User: The target is peroxiredoxin: MAFEAESGSGHRLTVDGPPDLGGRDQGPRPMEVLLEGLGTCSAVDVVYILQRGRHSVTGCEVDIEASRADTPPKVFTAIHLHFRVSGSDLKDAVVGRAVKLSAEKYCSASIMLAEACQVTHSHEVIDAGEVSHGLSP
The starting binder is: MSDKEVIEFLSSLSKATQKAMRKELKKKAKKIEKQGGTNSKLYDFVMFQIMVLYQLLVVPNKEKVKVRFQ

Predicted complex (target, then binder):
Amino acid sequence: MAFEAESGSGHRLTVDGPPDLGGRDQGPRPMEVLLEGLGTCSAVDVVYILQRGRHSVTGCEVDIEASRADTPPKVFTAIHLHFRVSGSDLKDAVVGRAVKLSAEKYCSASIMLAEACQVTHSHEVIDAGEVSHGLSP
Amino acid sequence: MSDKEVIEFLSSLSKATQKAMRKELKKKAKKIEKQGGTNSKLYDFVMFQIMVLYQLLVVPNKEKVKVRFQ
């Protein structure tokens, strides 16, 4: 039950259903793709905001965990996005503000999904220069 | 019986009973299909239960995804 999606931007993505419905594990599940869209949309905002502020960003990971309703239809009831932002000289408050701005004002996916379920976020900073910040030999 | 009441009933069953019931419902659906009766309220009700049981048995209650820049 594999589907190929072709976007207006000219790119293709393979999505597959579960084996129970005839899937062959050829791509992520439909509901996983929804979370991938949320995570990438949010992460783009965070990276853009930090770069506009002239901060050194070398990486950004988002771990997304979602809960679904216990009974059908098993809609998402809660989604949590945990951002791990890497860079040099990044302050926790700066990253926290970027994440909050994405979630509350800029990320269309977060704002849209927040109408249907609880969407929460957290962050941590990975200082890529921590080893070079005067740590003694 | 309302859709909500059907969902509540099916949700209350053990996993073993849910699996067995879904298997029997699939047999019933196939029989209706062979007789050309798929445009019927009975068939729609059988298919509804099959899909509810699919969600109860196969769809996880939690999802995890990781995305990465660079």
Where do they meet?

Advisor: The binder's strand pairs with the target's strand from Cys60 to Ala66, while its helices meet the target's loops around Asp20 and Pro72. All structures and binding effects here are computed, not measured. Each round swaps binder residues in the best design so far.

User: Take isoleucine in place of Arg22, phenylalanine in place of Tyr54 and isoleucine in place of Val67. Would that beat the start?

Advisor: Probably not; it is predicted to fall short. Helical position 22 loses its salt bridge to target Asp20, and helical position 54 keeps target Leu21 but loses Pro18 and Asp20. On the strand, Ile67 trades side-chain contact with target Val62 for Glu36. No single swap can be blamed.

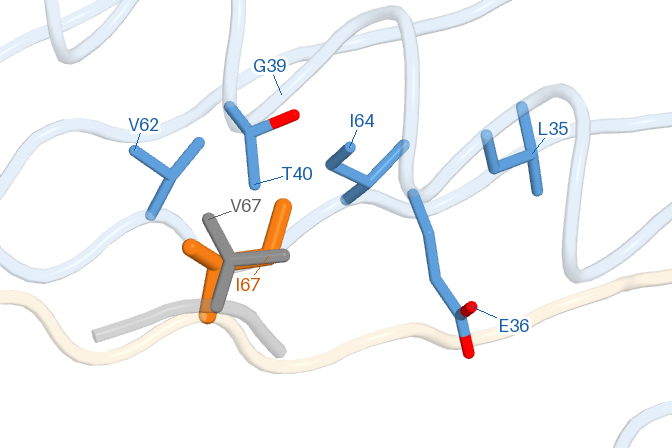
Isoleucine in place of Val67 near target Glu36, Gly39, Thr40 and Val62, with the old side chain gray, the new orange and target residues blue. These views use one predicted model apiece and draw its polar contacts as dashes; the text goes by what most predictions agree on, which may be fewer bonds.

User: Rate methionine in place of Ile7, leucine in place of Tyr54 and glutamate in place of Gln55.

Advisor: Negative for predicted affinity, with no reliable placement of the binder. Helical Ile7 and Gln55 ordinarily rest against target Pro72. Gln55 also donates a hydrogen bond to target Lys74's backbone, which charged glutamate cannot do.

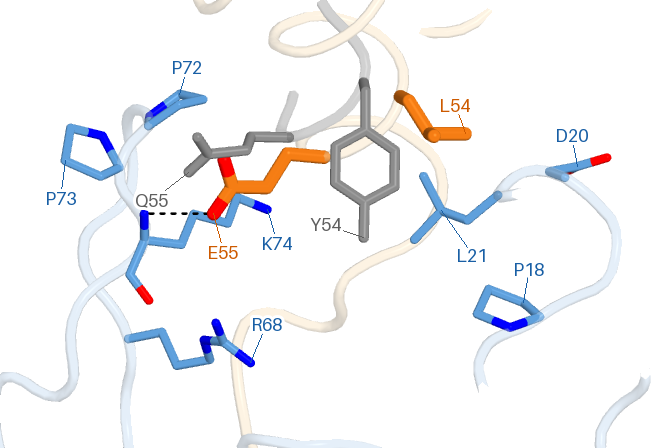
Glutamate in place of Gln55 and leucine in place of Tyr54, with target Asp20, Leu21, Pro72 and Lys74.

User: Which way does binding move with leucine in place of Arg22, isoleucine in place of Glu63 and lysine in place of Arg68?

Advisor: Downward, in the prediction, and the pose is uncertain. Leucine and isoleucine cannot form the salt bridges from Arg22 to target Asp20 and from strand residue Glu63 to target Arg68, which may contribute.

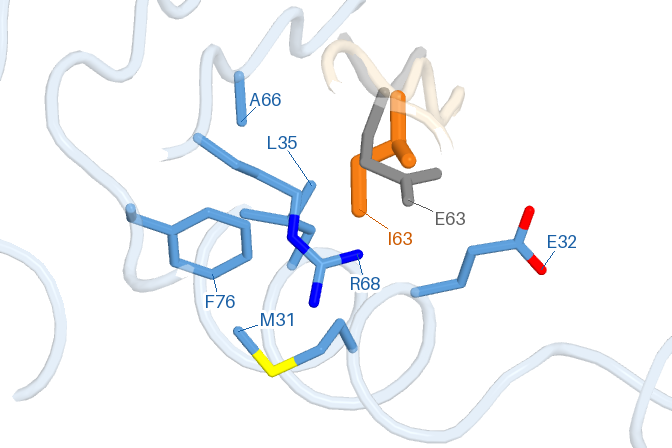
Isoleucine in place of Glu63, near target Glu32, Arg68 and Phe76.

User: Would tyrosine in place of Ser11, asparagine in place of Val58 and threonine in place of Val65 bind better?

Advisor: Probably not; weaker binding is expected. On the helices, Tyr11 adds contact with target Asp70 and Asn58 still meets target Asp20. On the strand, Thr65 loses target Glu32 and brings a hydroxyl beside target Leu35 and Ile64, perhaps a poor match for those oily neighbors.

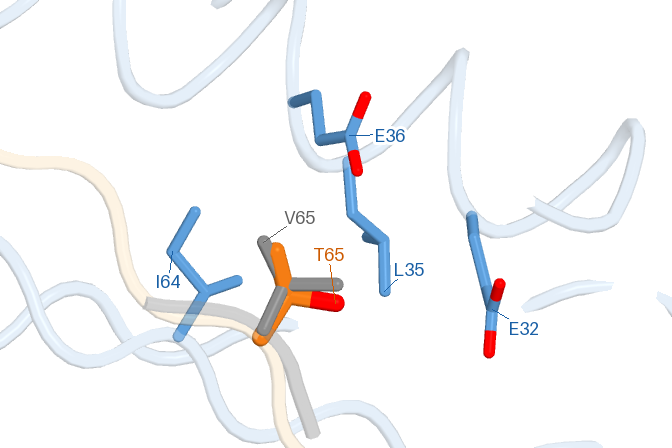
Threonine in place of Val65, among target Glu32, Leu35, Glu36 and Ile64.

User: Rate aspartate in place of Glu63, alanine in place of Val67 and glutamine in place of Arg68.

Advisor: Strongly negative, by prediction, with no dependable pose. All shorten strand side chains. Aspartate may not reach target Arg68, and alanine offers less to fill Val67's niche against target Gly39, Thr40 and Val62.

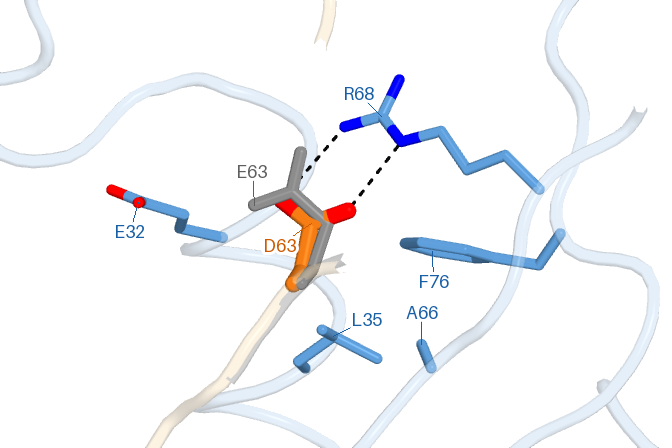
Aspartate in place of Glu63, near target Glu32, Arg68 and Phe76.

User: Which direction for lysine in place of Arg22, glutamine in place of Glu63 and alanine in place of Lys64?

Advisor: Downward: modelled binding deteriorates. Lys22 preserves the bridge to target Asp20. Gln63 replaces its bridge to target Arg68 with a hydrogen bond and loses target Phe76, while Ala64 only grazes target Glu65. The strand swaps seem the likelier cause.

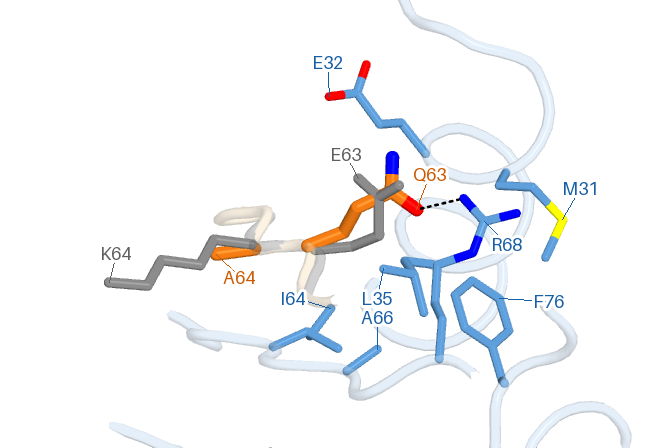
Glutamine in place of Glu63 and alanine in place of Lys64, with target Ile64, Arg68 and Phe76.

User: Would leucine in place of Asn61 and proline in place of Lys64 come out ahead?

Advisor: Probably not; the prediction falls far short, and the pose is unresolved. Leucine's side chain cannot reproduce the hydrogen bond from loop residue Asn61 to target Lys74, and proline tends to distort strands.

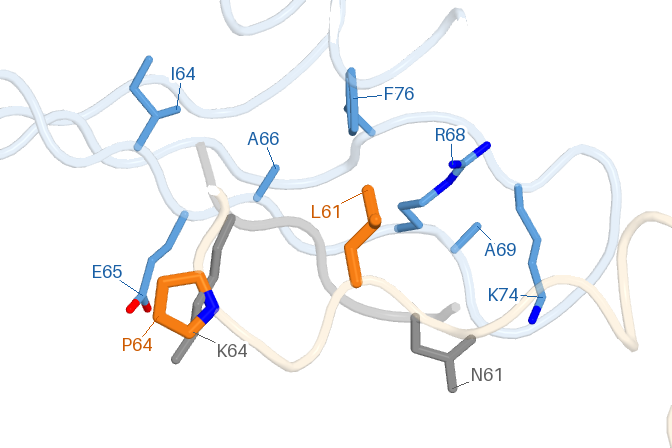
Leucine in place of Asn61 and proline in place of Lys64, laid onto the earlier pose near target Glu65, Arg68 and Lys74.

User: Rate lysine in place of Val52, isoleucine in place of Tyr54 and tyrosine in place of Lys66.

Advisor: Strongly negative for computed affinity, with no trustworthy pose. Helical Val52 only brushes target Pro72, but strand residue Lys66 bridges target Glu61 and Asp63. Removing that positive charge plausibly hurts.

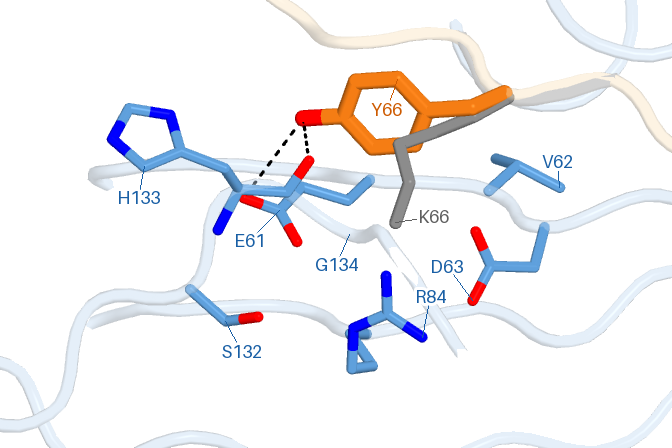
Tyrosine in place of Lys66, near target Glu61, Asp63 and Arg84.

User: Which direction for asparagine in place of Tyr54 and phenylalanine in place of Arg68?

Advisor: No real change is predicted, so the starting design stays. Asn54 keeps only target Leu21, but binder Val58 gains target Pro18 and Leu21, perhaps compensating. Phe68 lies against target Glu61 without a salt bridge, so that bridge seems dispensable here.

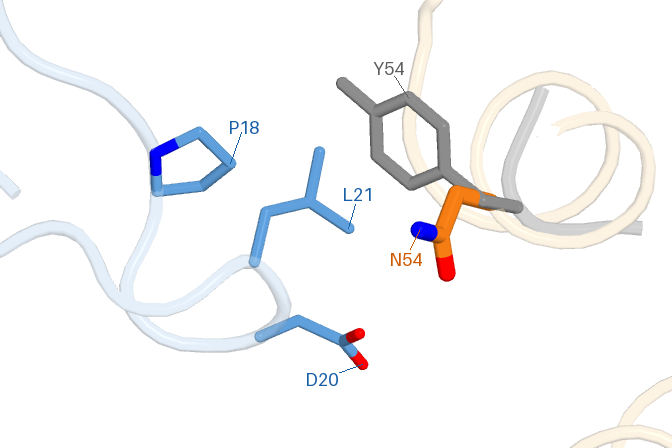
Asparagine in place of Tyr54, beside target Pro18, Asp20 and Leu21.

User: Would arginine in place of Lys66 and leucine in place of Phe69 beat the start?

Advisor: Most likely, yes; predicted binding improves, and both carry forward. Arg66 keeps the bridges to target Glu61 and Asp63 and adds packing against Glu61. Leu69, just past the strand, loses target Val47 but keeps Gly59 and Cys60. Arginine's broad charged tip may help, though neither swap is tested alone.

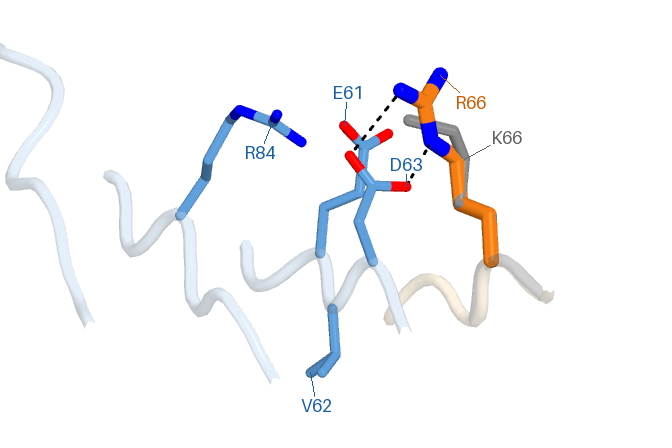
Arginine in place of Lys66, near target Glu61, Asp63 and Arg84.

User: Rate alanine in place of Val59, glutamine in place of Arg66 and histidine in place of Arg68.

Advisor: Negative for predicted affinity. Loop residue Ala59 loses its grip on target Lys74. Gln66 offers target Glu61 and Asp63 only hydrogen bonds, and His68 has no bridge to Glu61. Leaving both acids without a charged partner may be costly.

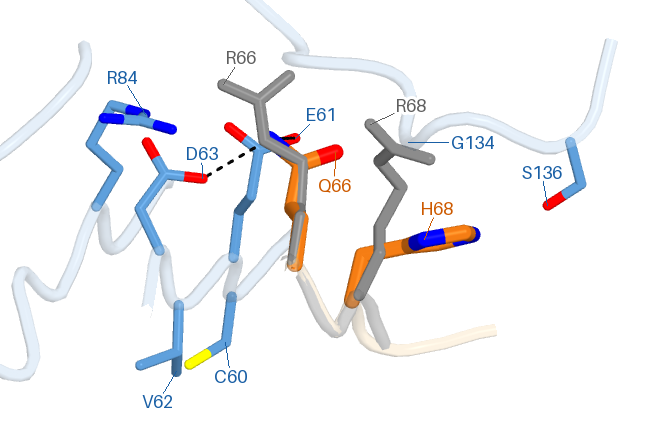
Glutamine in place of Arg66 and histidine in place of Arg68, near target Glu61 and Asp63.

User: Which direction for tyrosine in place of Ile7, phenylalanine in place of Arg22 and glutamine in place of Arg66?

Advisor: Sharply downward, as modelled, with the pose in doubt. The charges facing target Asp20 and Asp63 disappear, and tyrosine might crowd target Pro72.

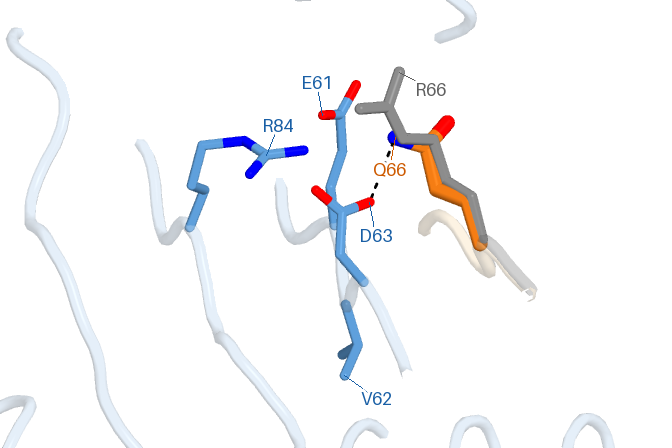
Glutamine in place of Arg66, near target Glu61, Asp63 and Arg84.

User: Would lysine in place of Ile7 and tyrosine in place of Glu63 beat the best design so far?

Advisor: Probably not; the prediction falls short. Lys7 still touches target Pro72. Tyr63 reaches target Met31, Glu32 and Leu35, but loses Phe76 and the bridge to target Arg68. Broader packing may not make up for that charge pair.

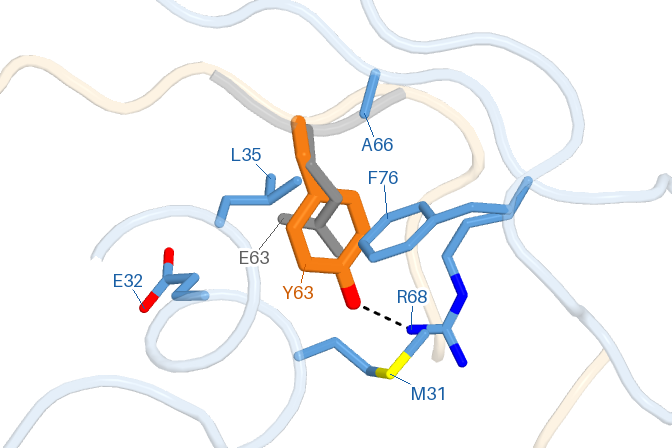
Tyrosine in place of Glu63, among target Met31, Glu32, Leu35 and Arg68.

User: Rate glutamine in place of Ser11, asparagine in place of Val52 and methionine in place of Leu69.

Advisor: Positive for predicted affinity, and all carry forward. Where serine hardly reaches, Gln11 hydrogen-bonds to target Thr71 and Asp70's backbone. Flexible Met69 adds target Val47 and Thr58, while Asn52 remains peripheral. Longer reach at 11 and 69 may explain the gain.

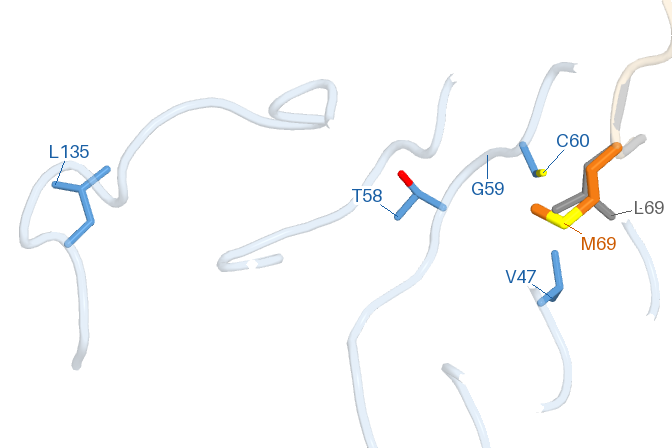
Methionine in place of Leu69, near target Val47, Thr58, Gly59 and Cys60.

User: Which direction for lysine in place of Gln11, arginine in place of Tyr54 and histidine in place of Asn61?

Advisor: Steeply downward, by prediction. Lys11 gains a bridge to target Asp70, but Arg54 keeps only target Leu21, and His61 loses the hydrogen bonds to target Arg68, Asp70 and Lys74. Binder Arg22 and Val59 also lose their partners, suggesting a shifted binder.

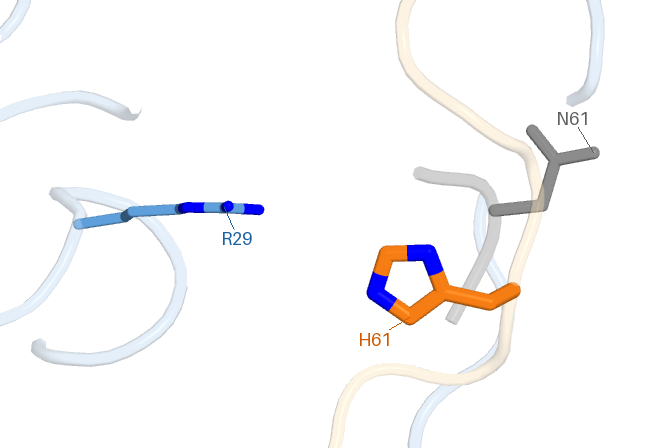
Histidine in place of Asn61, near target Arg29, with the old binder laid onto the new pose.

User: Would phenylalanine in place of Gln55 and tyrosine in place of Val58 bind better?

Advisor: Probably not; predicted binding is about even, so neither is kept. Phe55 gives up a side-chain hydrogen bond but spreads across target Pro72, Pro73 and Lys74, while Tyr58 largely leaves target Asp20. The effects may cancel.

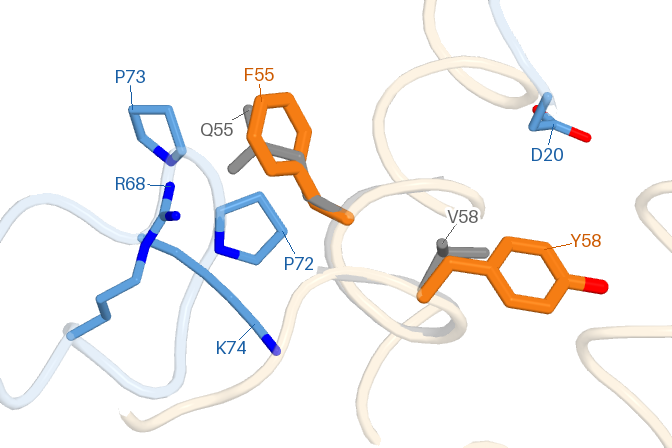
Phenylalanine in place of Gln55 and tyrosine in place of Val58, with target Asp20, Pro72, Pro73 and Lys74.

User: Rate asparagine in place of Tyr54, phenylalanine in place of Gln55 and isoleucine in place of Val59.

Advisor: Positive for computed affinity, and all carry forward. Phe55 again covers the target's prolines, which suit aromatic rings, and Ile59 keeps hold of target Lys74. Asn54 retains only target Leu21, while binder Val58 gains target Pro18 and Leu21. The credit belongs to the combination.

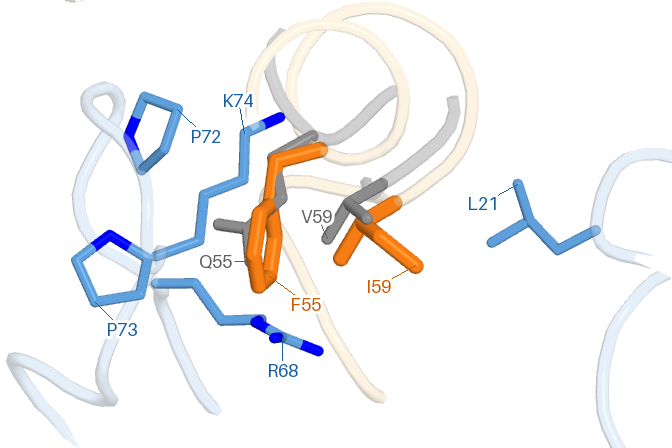
Phenylalanine in place of Gln55 and isoleucine in place of Val59, with target Pro72, Pro73 and Lys74.

User: Which direction for glutamine in place of Val65, lysine in place of Arg68 and leucine in place of Met69?

Advisor: Far downward, in the prediction. Lys68 makes no bridge to target Glu61, and Leu69 loses target Val47 and Thr58, yet earlier variants tolerate similar losses. Gln65 keeps valine's contacts, so contacts alone don't explain the drop; its polarity beside target Leu35 and Ile64 may matter.

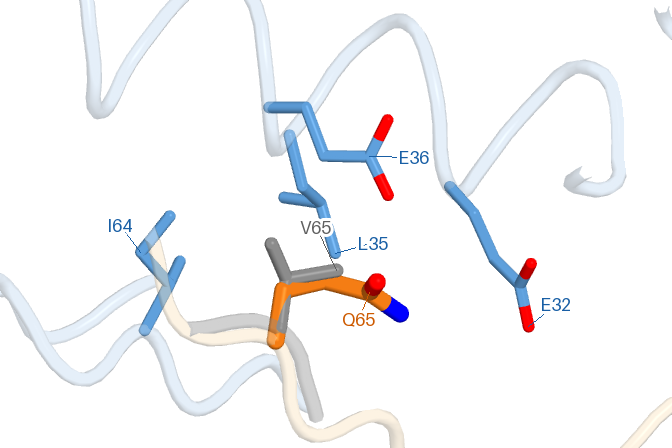
Glutamine in place of Val65, among target Glu32, Leu35, Glu36 and Ile64.

User: Would valine in place of Arg22, tyrosine in place of Asn61 and isoleucine in place of Lys62 beat the best design so far?

Advisor: Probably not; much weaker binding is predicted, with no credible pose. The swaps threaten the bridge to target Asp20, Asn61's hydrogen bonds, and the one from Lys62, at the strand's start, to target Ser67.

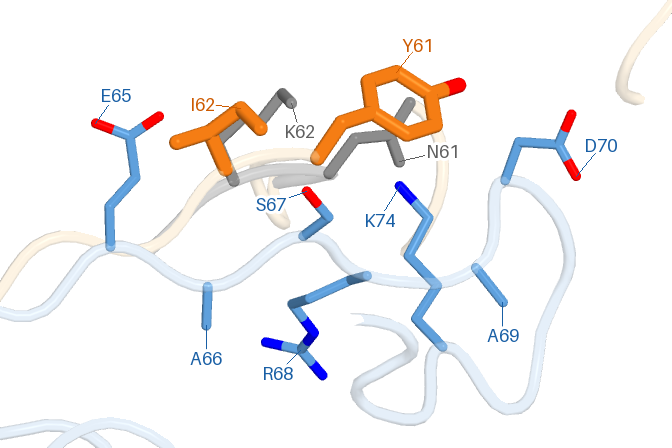
Tyrosine in place of Asn61 and isoleucine in place of Lys62, near target Ser67, Arg68, Asp70 and Lys74.

User: Which design is best overall, and what does this target want?

Advisor: The best carries the new Gln11, Asn52, Asn54, Phe55, Ile59, Arg66 and Met69. It is predicted to bind far better than the start, with a confidently modelled interface: MSDKEVIEFLQSLSKATQKAMRKELKKKAKKIEKQGGTNSKLYDFVMFQIMNLNFLLVIPNKEKVRVRMQ

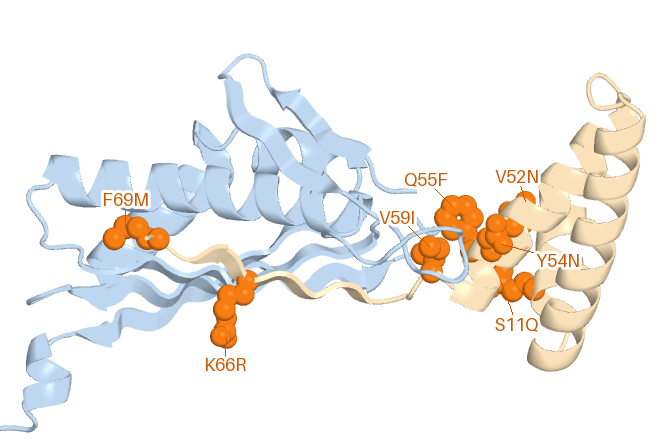
The final complex, target pale blue and binder pale orange, with side chains that differ from the start as orange spheres.

The predictions favor a paired binder strand with Glu63 facing target Arg68, a positive residue at 66 facing target Glu61 and Asp63, compact valines at 65 and 67, and methionine at 69 reaching target Val47. Against the target's Asp70 to Lys74 loop, they favor hydrogen-bonding Gln11 and Asn61 and hydrophobic Ile7, Phe55 and Ile59. Beside target Asp20, they favor Val58 and a positive residue at 22. Binder positions 54 and 68 tolerate some change.

Since swaps always come in groups, each preference is an inference. The predictions argue against removing the charges at 22, 63 or 66, replacing Asn61, making position 65 polar, or putting proline in the strand.